# Substitutions in an antibody Fv against glutaredoxin

The target was glutaredoxin from a Eubacteriaceae bacterium.

Target sequence: MKKVTIYSADACPWCVRAKRLMDANDIKYDEIKLEFDSKEFDELVERTKMQTVPQIFFGDELIGGFPELQAIVDQGKFEEMIK

Starting Fv, numbered sequentially along each chain: VH: DVQLQESGPSLVKPSQTLSLTCSVTGDSITLNRWSWIRKFPGNRLEYMGYVDEYGNTYYNPSLKSRISITRDTSKNQYYLDLNSVTTEDTATYYCANERLNYWGQGTLVTVSA VL: DIVLTQSPATLSVTPGNSVSLSCRASQSVSDNLHWYQQKSHESPRLLIKYISTRVSGIPSRFSGSGSGTDFTLSINSVETEDFGMYFCQQGKQLPKTFGGGTKLEIK

A model of the two together, with the target as the first chain:
């Protein structure tokens, strides 16, 4: 089973929504909270080319933000993708 | 390759509102944070504020309540309004992303009677 | 606001020689210190981020160093296209602030 990781920040409504969606579906995840002006966030952006949070990973694969997570859950594809 | 371009009037009278548009291409404005910066005569740069991916804003306290940054996601544009201008607001105005690695060309706005 | 003081205000240099530009912060900015070049009639160009990380496409003759409150941009073997203004910028604390600049000029 691949590990779910969410990169998030304070005052991030889409991060809250993503975590609520995962909680409601009994999806366990690790959260890494970053500051937007940090070097760590800059390194994440250089790695993913995604400028915003949340950034959600299944293992090492970036799936995207909340809309991508929502689509995976709505389509019933989570269990297949986490294998 | 994100590109930003400022547009608006080059001359504004004192007490009026300075209004500028930044047009963004190569990225959706909902996928980044967007800033305004100005450069005064004498090479002093001032960070004015940003609008984030949710439409929330930060404004430099030095501008108090005179500044407003808004956006129109359907046009992929964001805007600066600076009200009650004086000659001290004469500057070159730049739009940029929040990380300040993509900048527009800049537009000189002169405030003069 | 965090004040960034750049020195010297002007550096005159013959191409081929090396220079160092100083930026001093009024309080620690940790590693959140960045360097920009601005040539006449152009917008600022990010050179170095987070003290020492060169932005893609920036020549290796540019390097940054320092920590906390004292920072240096070094240009080894200055080339004619390097003349212009150089600014440091901190992002540790809002509002982001810029230094007053160093003008790099020929001779």
């Amino acid at each position: 089973m691949k590990k779910v990781t969410i990169y998030s920040a304070d005052a991030c409504p889409w991060c809250v929504r993503a975590k609520r969606l995962m909680d409601a579906n009994d999806i366990k995840y690790d959260e890494i909270k970053l500051e937007f002006d940090s070097k760590e966030f800059d390194e994440l952006v250089e790695r993913t080319k995604m400028q915003t949070v949340p950034q959600i990973f299944f293992g090492d694969e970036l799936i995207g933000g909340f809309p991508e997570l929502q689509a995976i859950v709505d389509q019933g594809k989570f269990e297949e993708m986490i294998k | 390759d994100v590109q930003l371009q400022e547009s608006g009037p080059s001359l504004v009278k004192p007490s009026q509102t300075l209004s500028l548009t930044c047009s963004v291409t190569g990225d959706s404005i909902t996928l980044n944070r967007w800033s305004w910066i100005r450069k005064f005569p004498g090479n002093r740069l001032e960070y004015m504020g940003y609008v984030d991916e949710y439409g929330n804003t930060y404004y430099n306290p030095s501008l108090k309540s005179r500044i407003s940054i808004t956006r129109d996601t359907s046009k992929n544009q964001y805007y600066l309004d600076l009200n009650s201008v004086t000659t001290e607001d004469t500057a070159t105005y730049y739009c940029a992303n929040e990380r300040l690695n993509y900048w527009g060309q800049g537009t000189l706005v002169t405030v003069s009677a | 606001d965090i004040v960034l003081t750049q020195s010297p205000a002007t550096l005159s240099v013959t191409p081929g020689n090396s220079v160092s530009l100083s930026c001093r912060a009024s309080q620690s900015v940790s590693d959140n210190l960045h360097w920009y070049q601005q040539k006449s009639h152009e917008s600022p160009r990010l050179l170095i981020k987070y003290i020492s990380t060169r932005v893609s496409g920036i020549p290796s003759r540019f390097s940054g160093s320092g920590s906390g409150t004292d920072f240096t941009l070094s240009i080894n073997s200055v080339e004619t296209e390097d003349f212009g203004m150089y600014f440091c910028q901190q992002g540790k604390q809002l509002p982001k602030t810029f230094g007053g600049g160093t003008k790099l000029e020929i001779k």

All structures were modeled, and every binding outcome was a prediction drawn from them rather than a measurement.

Mutant 1. The substitution was Y to S at light-chain position 50. The tyrosine lay against target S38, K39 and D42 and hydrogen-bonded to the backbone of D37 and S38. With serine present, predicted binding appeared greatly diminished, and the starting design remained the current lead. The complex could not be modeled reliably, probably because serine was too small to replace the ring.

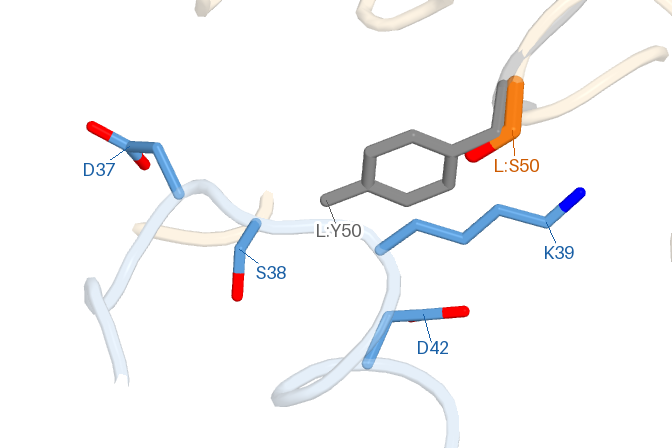
Light-chain Y to S at position 50, with the old side chain gray, the new one orange, and target D37, S38, K39 and D42 blue. Here and below, any dashes link polar atoms that lie close in one sampled model; some don't hold up in repeat predictions, and the text doesn't count them.

Mutant 2. Heavy-chain R to A at position 33 was paired with Y to T at position 54. The arginine rested on target F36, and the tyrosine on target P13 and W14. Per the model, binding moved sharply downward from the current lead. No dependable arrangement emerged. Shortening both side chains likely removed packing surface, although their effects could not be separated.

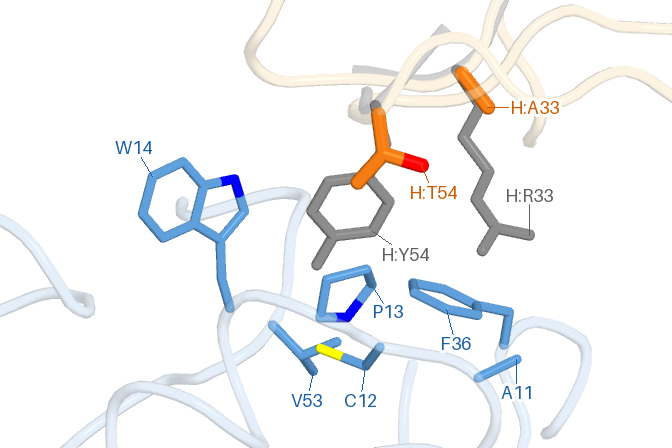
Heavy-chain R to A at position 33 and Y to T at position 54, with target P13, W14 and F36.

Mutant 3. E to K at heavy-chain position 53, which contacted target T52, accompanied Y to F at light-chain position 50, which covered target S38, K39 and D42. Versus the current lead, the pair was predicted to bind about equally well and was not retained. Phenylalanine kept the packing without the hydrogen bonds, while lysine only grazed target T52 and V53. Heavy-chain L31 gained contact with target Q51, and heavy-chain N32 traded its packing there for a backbone hydrogen bond and contact with target F36. The tyrosine's ring seemed more important than its hydroxyl, unless these gains masked a loss.

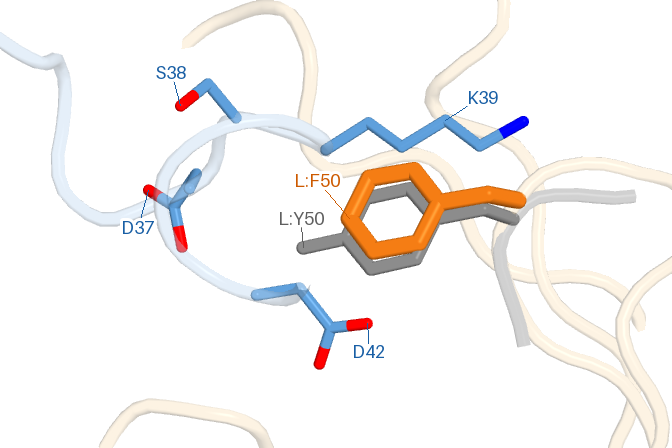
Light-chain Y to F at position 50, with target D37, S38, K39 and D42.

Mutant 4. Y to W at heavy-chain position 54, beside target P13 and W14, was combined with K to G at light-chain position 49. This framework lysine formed salt bridges with target D42 and E46. The model suggested that the pair severely hindered recognition, and it gave no trustworthy complex. Losing the salt bridges was a plausible cause, but the bulkier tryptophan may have contributed.

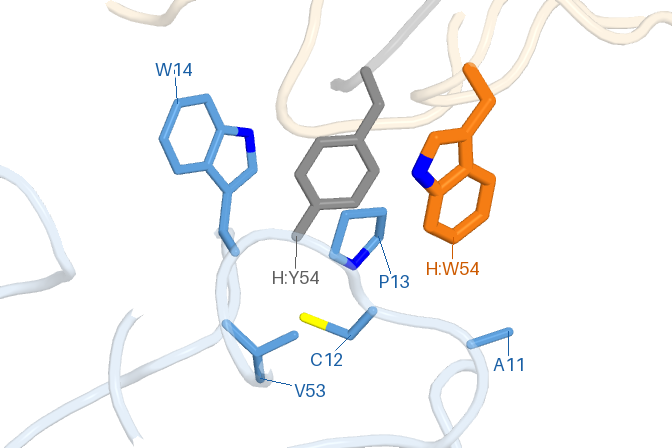
Heavy-chain Y to W at position 54, with target P13 and W14.

Mutant 5. The substitution was R to K at heavy-chain position 99, in CDR-H3. The arginine formed a salt bridge with target D42, lay against V45 and hydrogen-bonded to Q51. With this change, recognition was forecast to deteriorate greatly. The binding geometry became uncertain even though the charge was conserved, suggesting that arginine's reach or broad guanidinium group mattered.

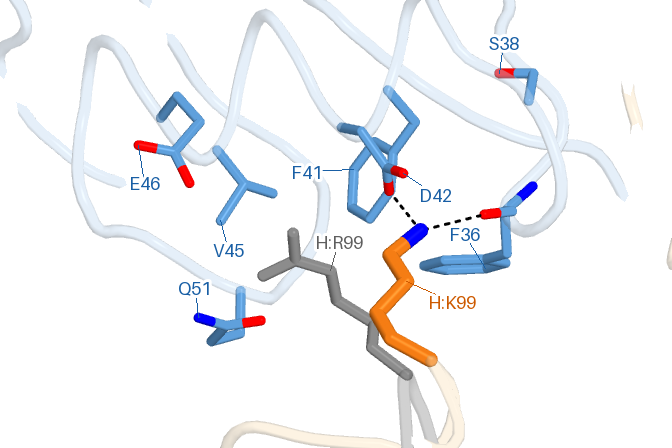
Heavy-chain R to K at position 99, with target D42, V45, E46 and Q51.

Mutant 6. R to Q at heavy-chain position 33, which rested on target F36, came with G to N at light-chain position 91, which brushed target D37. In their presence, computed binding appeared much diminished. The Fv could not be placed with confidence. Either reduced packing on F36 or crowding where the glycine had been could have been responsible.

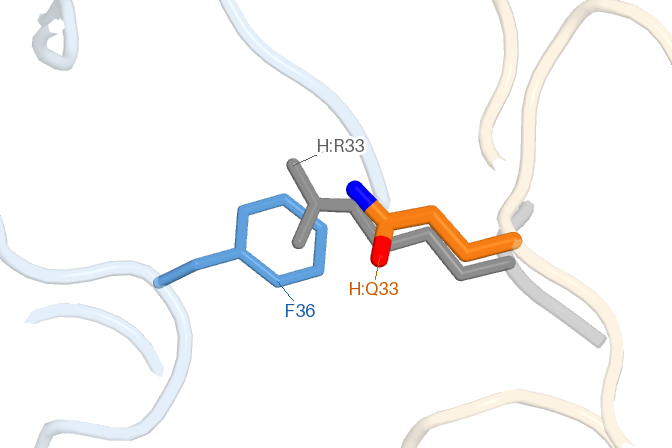
Heavy-chain R to Q at position 33, with target F36.

Mutant 7. K to R at light-chain position 49 replaced the lysine that paired with target D42 and E46. Modeled binding moved downward relative to the current lead. Arginine kept both salt bridges and added packing against E46, but two hydrogen bonds disappeared: heavy-chain R99 to target Q51, and light-chain Y50 to the target D37 backbone. The larger group may have disturbed its neighbors.

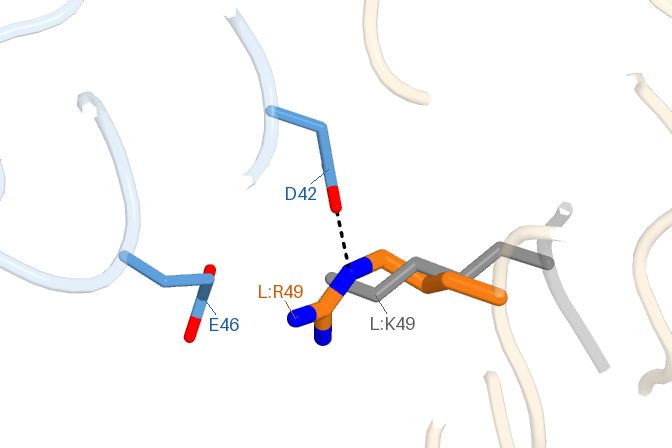
Light-chain K to R at position 49, with target D42 and E46.

Mutant 8. Y to R at heavy-chain position 54 replaced the CDR-H2 ring lying against target P13 and W14. Versus the current lead, this mutant was predicted to bind worse. Arginine retained only the W14 contact, and heavy-chain R99 lost its hydrogen bond to target Q51. A flexible, charged side chain probably suited this nonpolar patch less well than a ring.

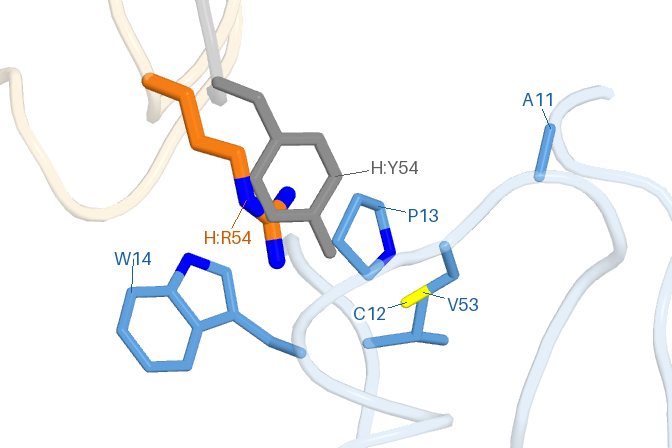
Heavy-chain Y to R at position 54, with target P13 and W14.

Mutant 9. D to N at light-chain position 31 neutralized a CDR-L1 residue that lightly touched target K39. The model suggested that recognition was essentially unaffected, and the current lead stood. Asparagine made the same marginal contact, so the negative charge apparently contributed little.

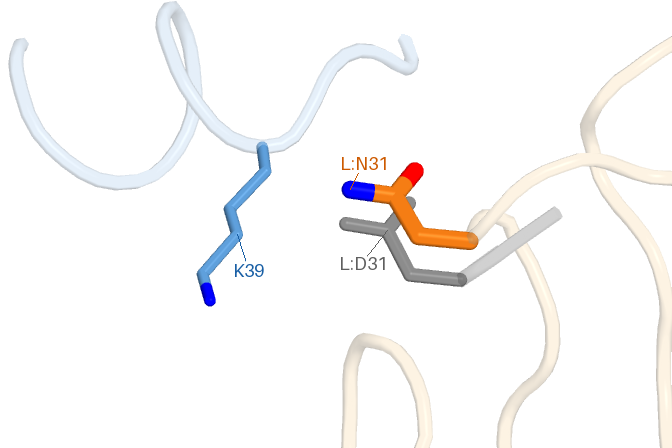
Light-chain D to N at position 31, with target K39.

Mutant 10. Heavy-chain Y to V at position 54 was joined by R to M at position 99. The tyrosine contacted target P13 and W14, and the arginine target D42, V45 and Q51. Were both changes made, recognition was expected to deteriorate severely. No reliable complex was obtained. Methionine could not form a salt bridge and valine offered less surface, so either might have been costly.

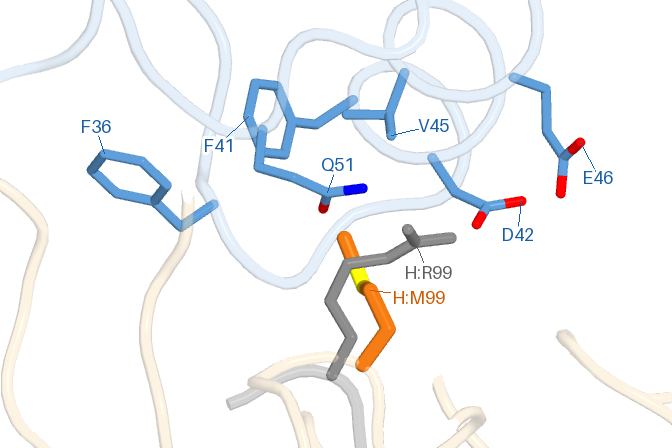
Heavy-chain R to M at position 99, with target D42, V45, E46 and Q51.

Mutant 11. The substitution was E to Q at heavy-chain position 98, a CDR-H3 glutamate close to the likewise negative target D37. With glutamine present, predicted binding appeared enhanced, and this mutant became the current lead. Glutamine hydrogen-bonded to D37, probably turning a repulsion into an attraction with little change in size. Heavy-chain R99 again lost its bond to target Q51, so that loss alone was unlikely to explain mutants 7 and 8.

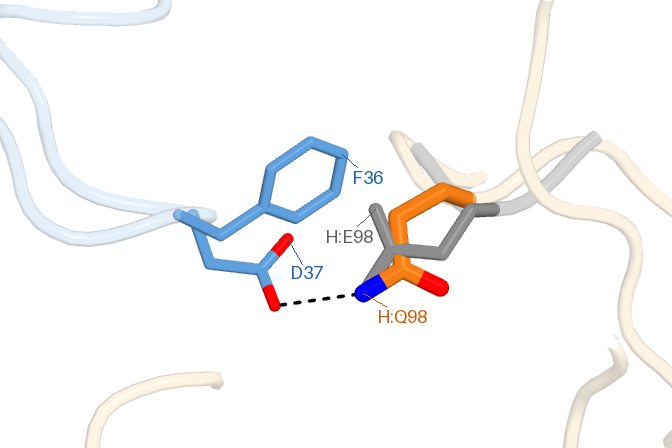
Heavy-chain E to Q at position 98, with target F36 and D37.

Mutant 12. T to E at light-chain position 53 altered a CDR-L2 residue that skimmed target K39. Per the model, binding moved downward from the current lead. The glutamate sat near target D42, and light-chain D31 lost the packing against K39 that it had in the lead. Repulsion between the carboxylates was the likely cause.

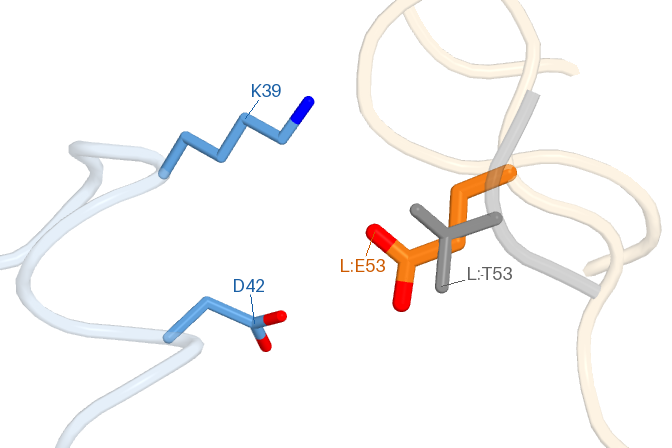
Light-chain T to E at position 53, with target K39 and D42.

Mutant 13. R to L at heavy-chain position 33, next to target F36, was paired with Y to I at light-chain position 50, which engaged target D37, S38, K39 and D42. Against the current lead, the pair was predicted to bind far worse. No convincing placement was found. Hydrophobicity alone seemed insufficient at one or both sites, perhaps because branched side chains could not mimic flat ones.

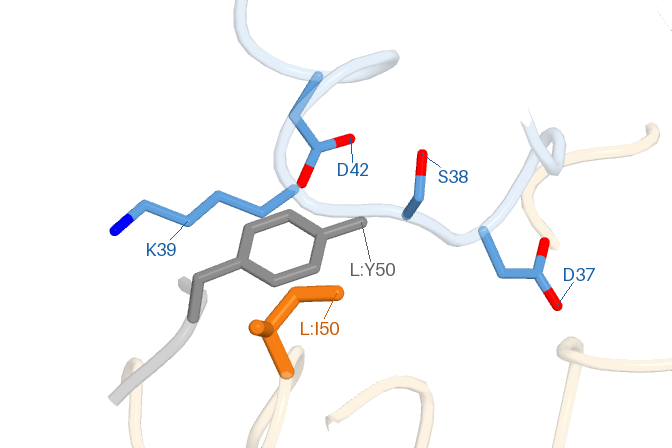
Light-chain Y to I at position 50, with target D37, S38, K39 and D42.

Mutant 14. Two heavy-chain substitutions were made in CDR-H1: L to K at position 31 and N to D at position 32. The leucine grazed target Q51 and T52, and the asparagine lay against Q51. The model suggested that the pair enhanced recognition, and both joined heavy-chain Q98 in the current lead. The new residues made much the same contacts, while light-chain Y50 lost its hydrogen bond to the target D37 backbone. The contacts did not explain the gain, and neither substitution could be credited alone.

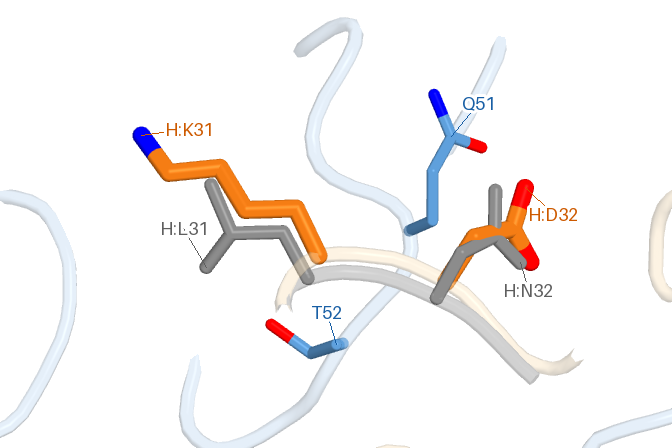
Heavy-chain L to K at position 31 and N to D at position 32, with target Q51 and T52.

Mutant 15. Y to G at heavy-chain position 54, which covered target P13 and W14, accompanied T to I at light-chain position 53, which brushed target K39. With both made, recognition was forecast to deteriorate. Isoleucine remained marginal and glycine held no lasting contact, making the missing ring the likelier, though unproven, cause.

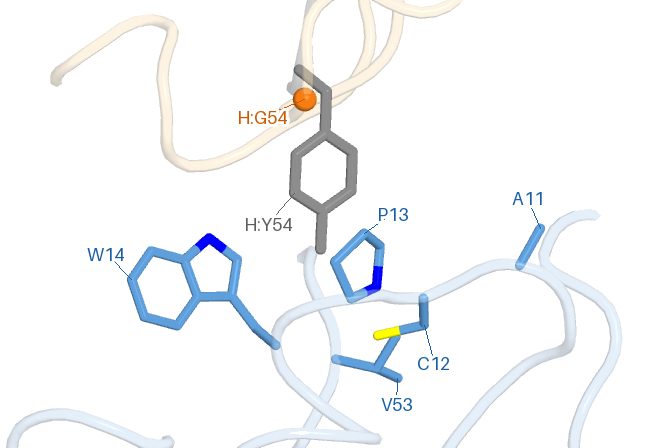
Heavy-chain Y to G at position 54, with target P13 and W14.

Mutant 16. D to H at light-chain position 31 replaced an aspartate that rested against target K39 in the current lead. In the presence of histidine, computed binding appeared greatly diminished. Histidine made no stable target contact, although light-chain Y50 regained its bond to the target D37 backbone. Since asparagine had been tolerated earlier, size or shape seemed a likelier problem than lost charge.

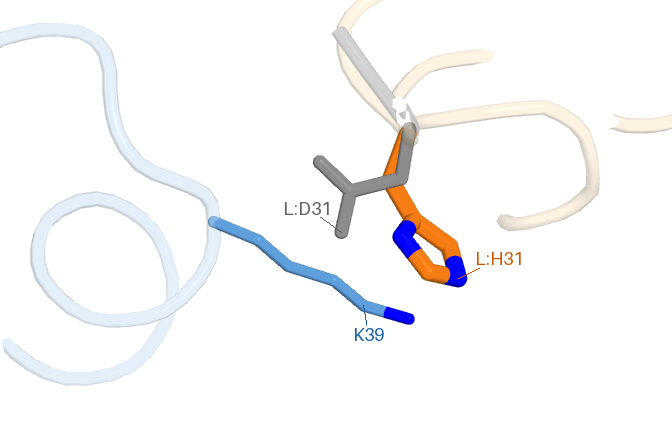
Light-chain D to H at position 31, with target K39.

The best design overall was mutant 14, carrying heavy-chain L to K at position 31, N to D at position 32 and E to Q at position 98. It was predicted to bind far better than the starting Fv, with moderate confidence in the modeled interface.

Final sequence: VH: DVQLQESGPSLVKPSQTLSLTCSVTGDSITKDRWSWIRKFPGNRLEYMGYVDEYGNTYYNPSLKSRISITRDTSKNQYYLDLNSVTTEDTATYYCANQRLNYWGQGTLVTVSA VL: DIVLTQSPATLSVTPGNSVSLSCRASQSVSDNLHWYQQKSHESPRLLIKYISTRVSGIPSRFSGSGSGTDFTLSINSVETEDFGMYFCQQGKQLPKTFGGGTKLEIK

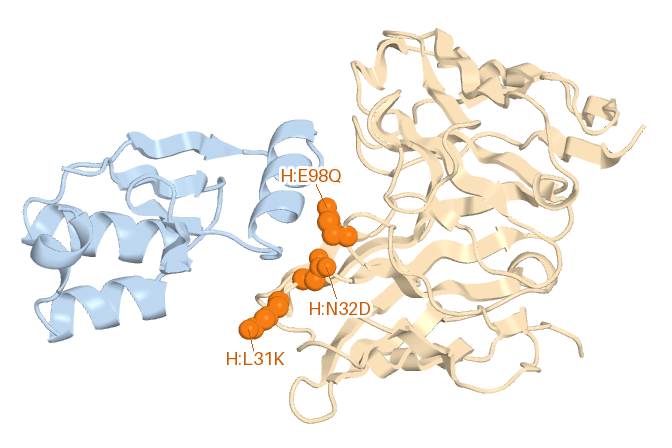
The final complex, with the target pale blue, the Fv pale orange and the substituted side chains as orange spheres.

The predictions favored a binder that complemented the target's acidic residues. Target D42 and E46 were best met by heavy-chain R99 and light-chain K49, where even swapping arginine and lysine lowered predicted binding. Target D37 was served by a neutral amide at heavy-chain position 98, alongside a salt bridge from light-chain K96 and a backbone hydrogen bond from light-chain N32, neither of which was varied.

For packing, the predictions favored an aromatic ring at light-chain position 50, tyrosine at heavy-chain position 54 against target P13 and W14, and a small polar residue at light-chain position 31. They also supported the heavy-chain K31 and D32 pair near target Q51, and keeping heavy-chain R33 on target F36, although that arginine was never changed alone. They argued against placing carboxylates near target D37 or D42, trimming the large packing residues, and putting histidine at light-chain position 31.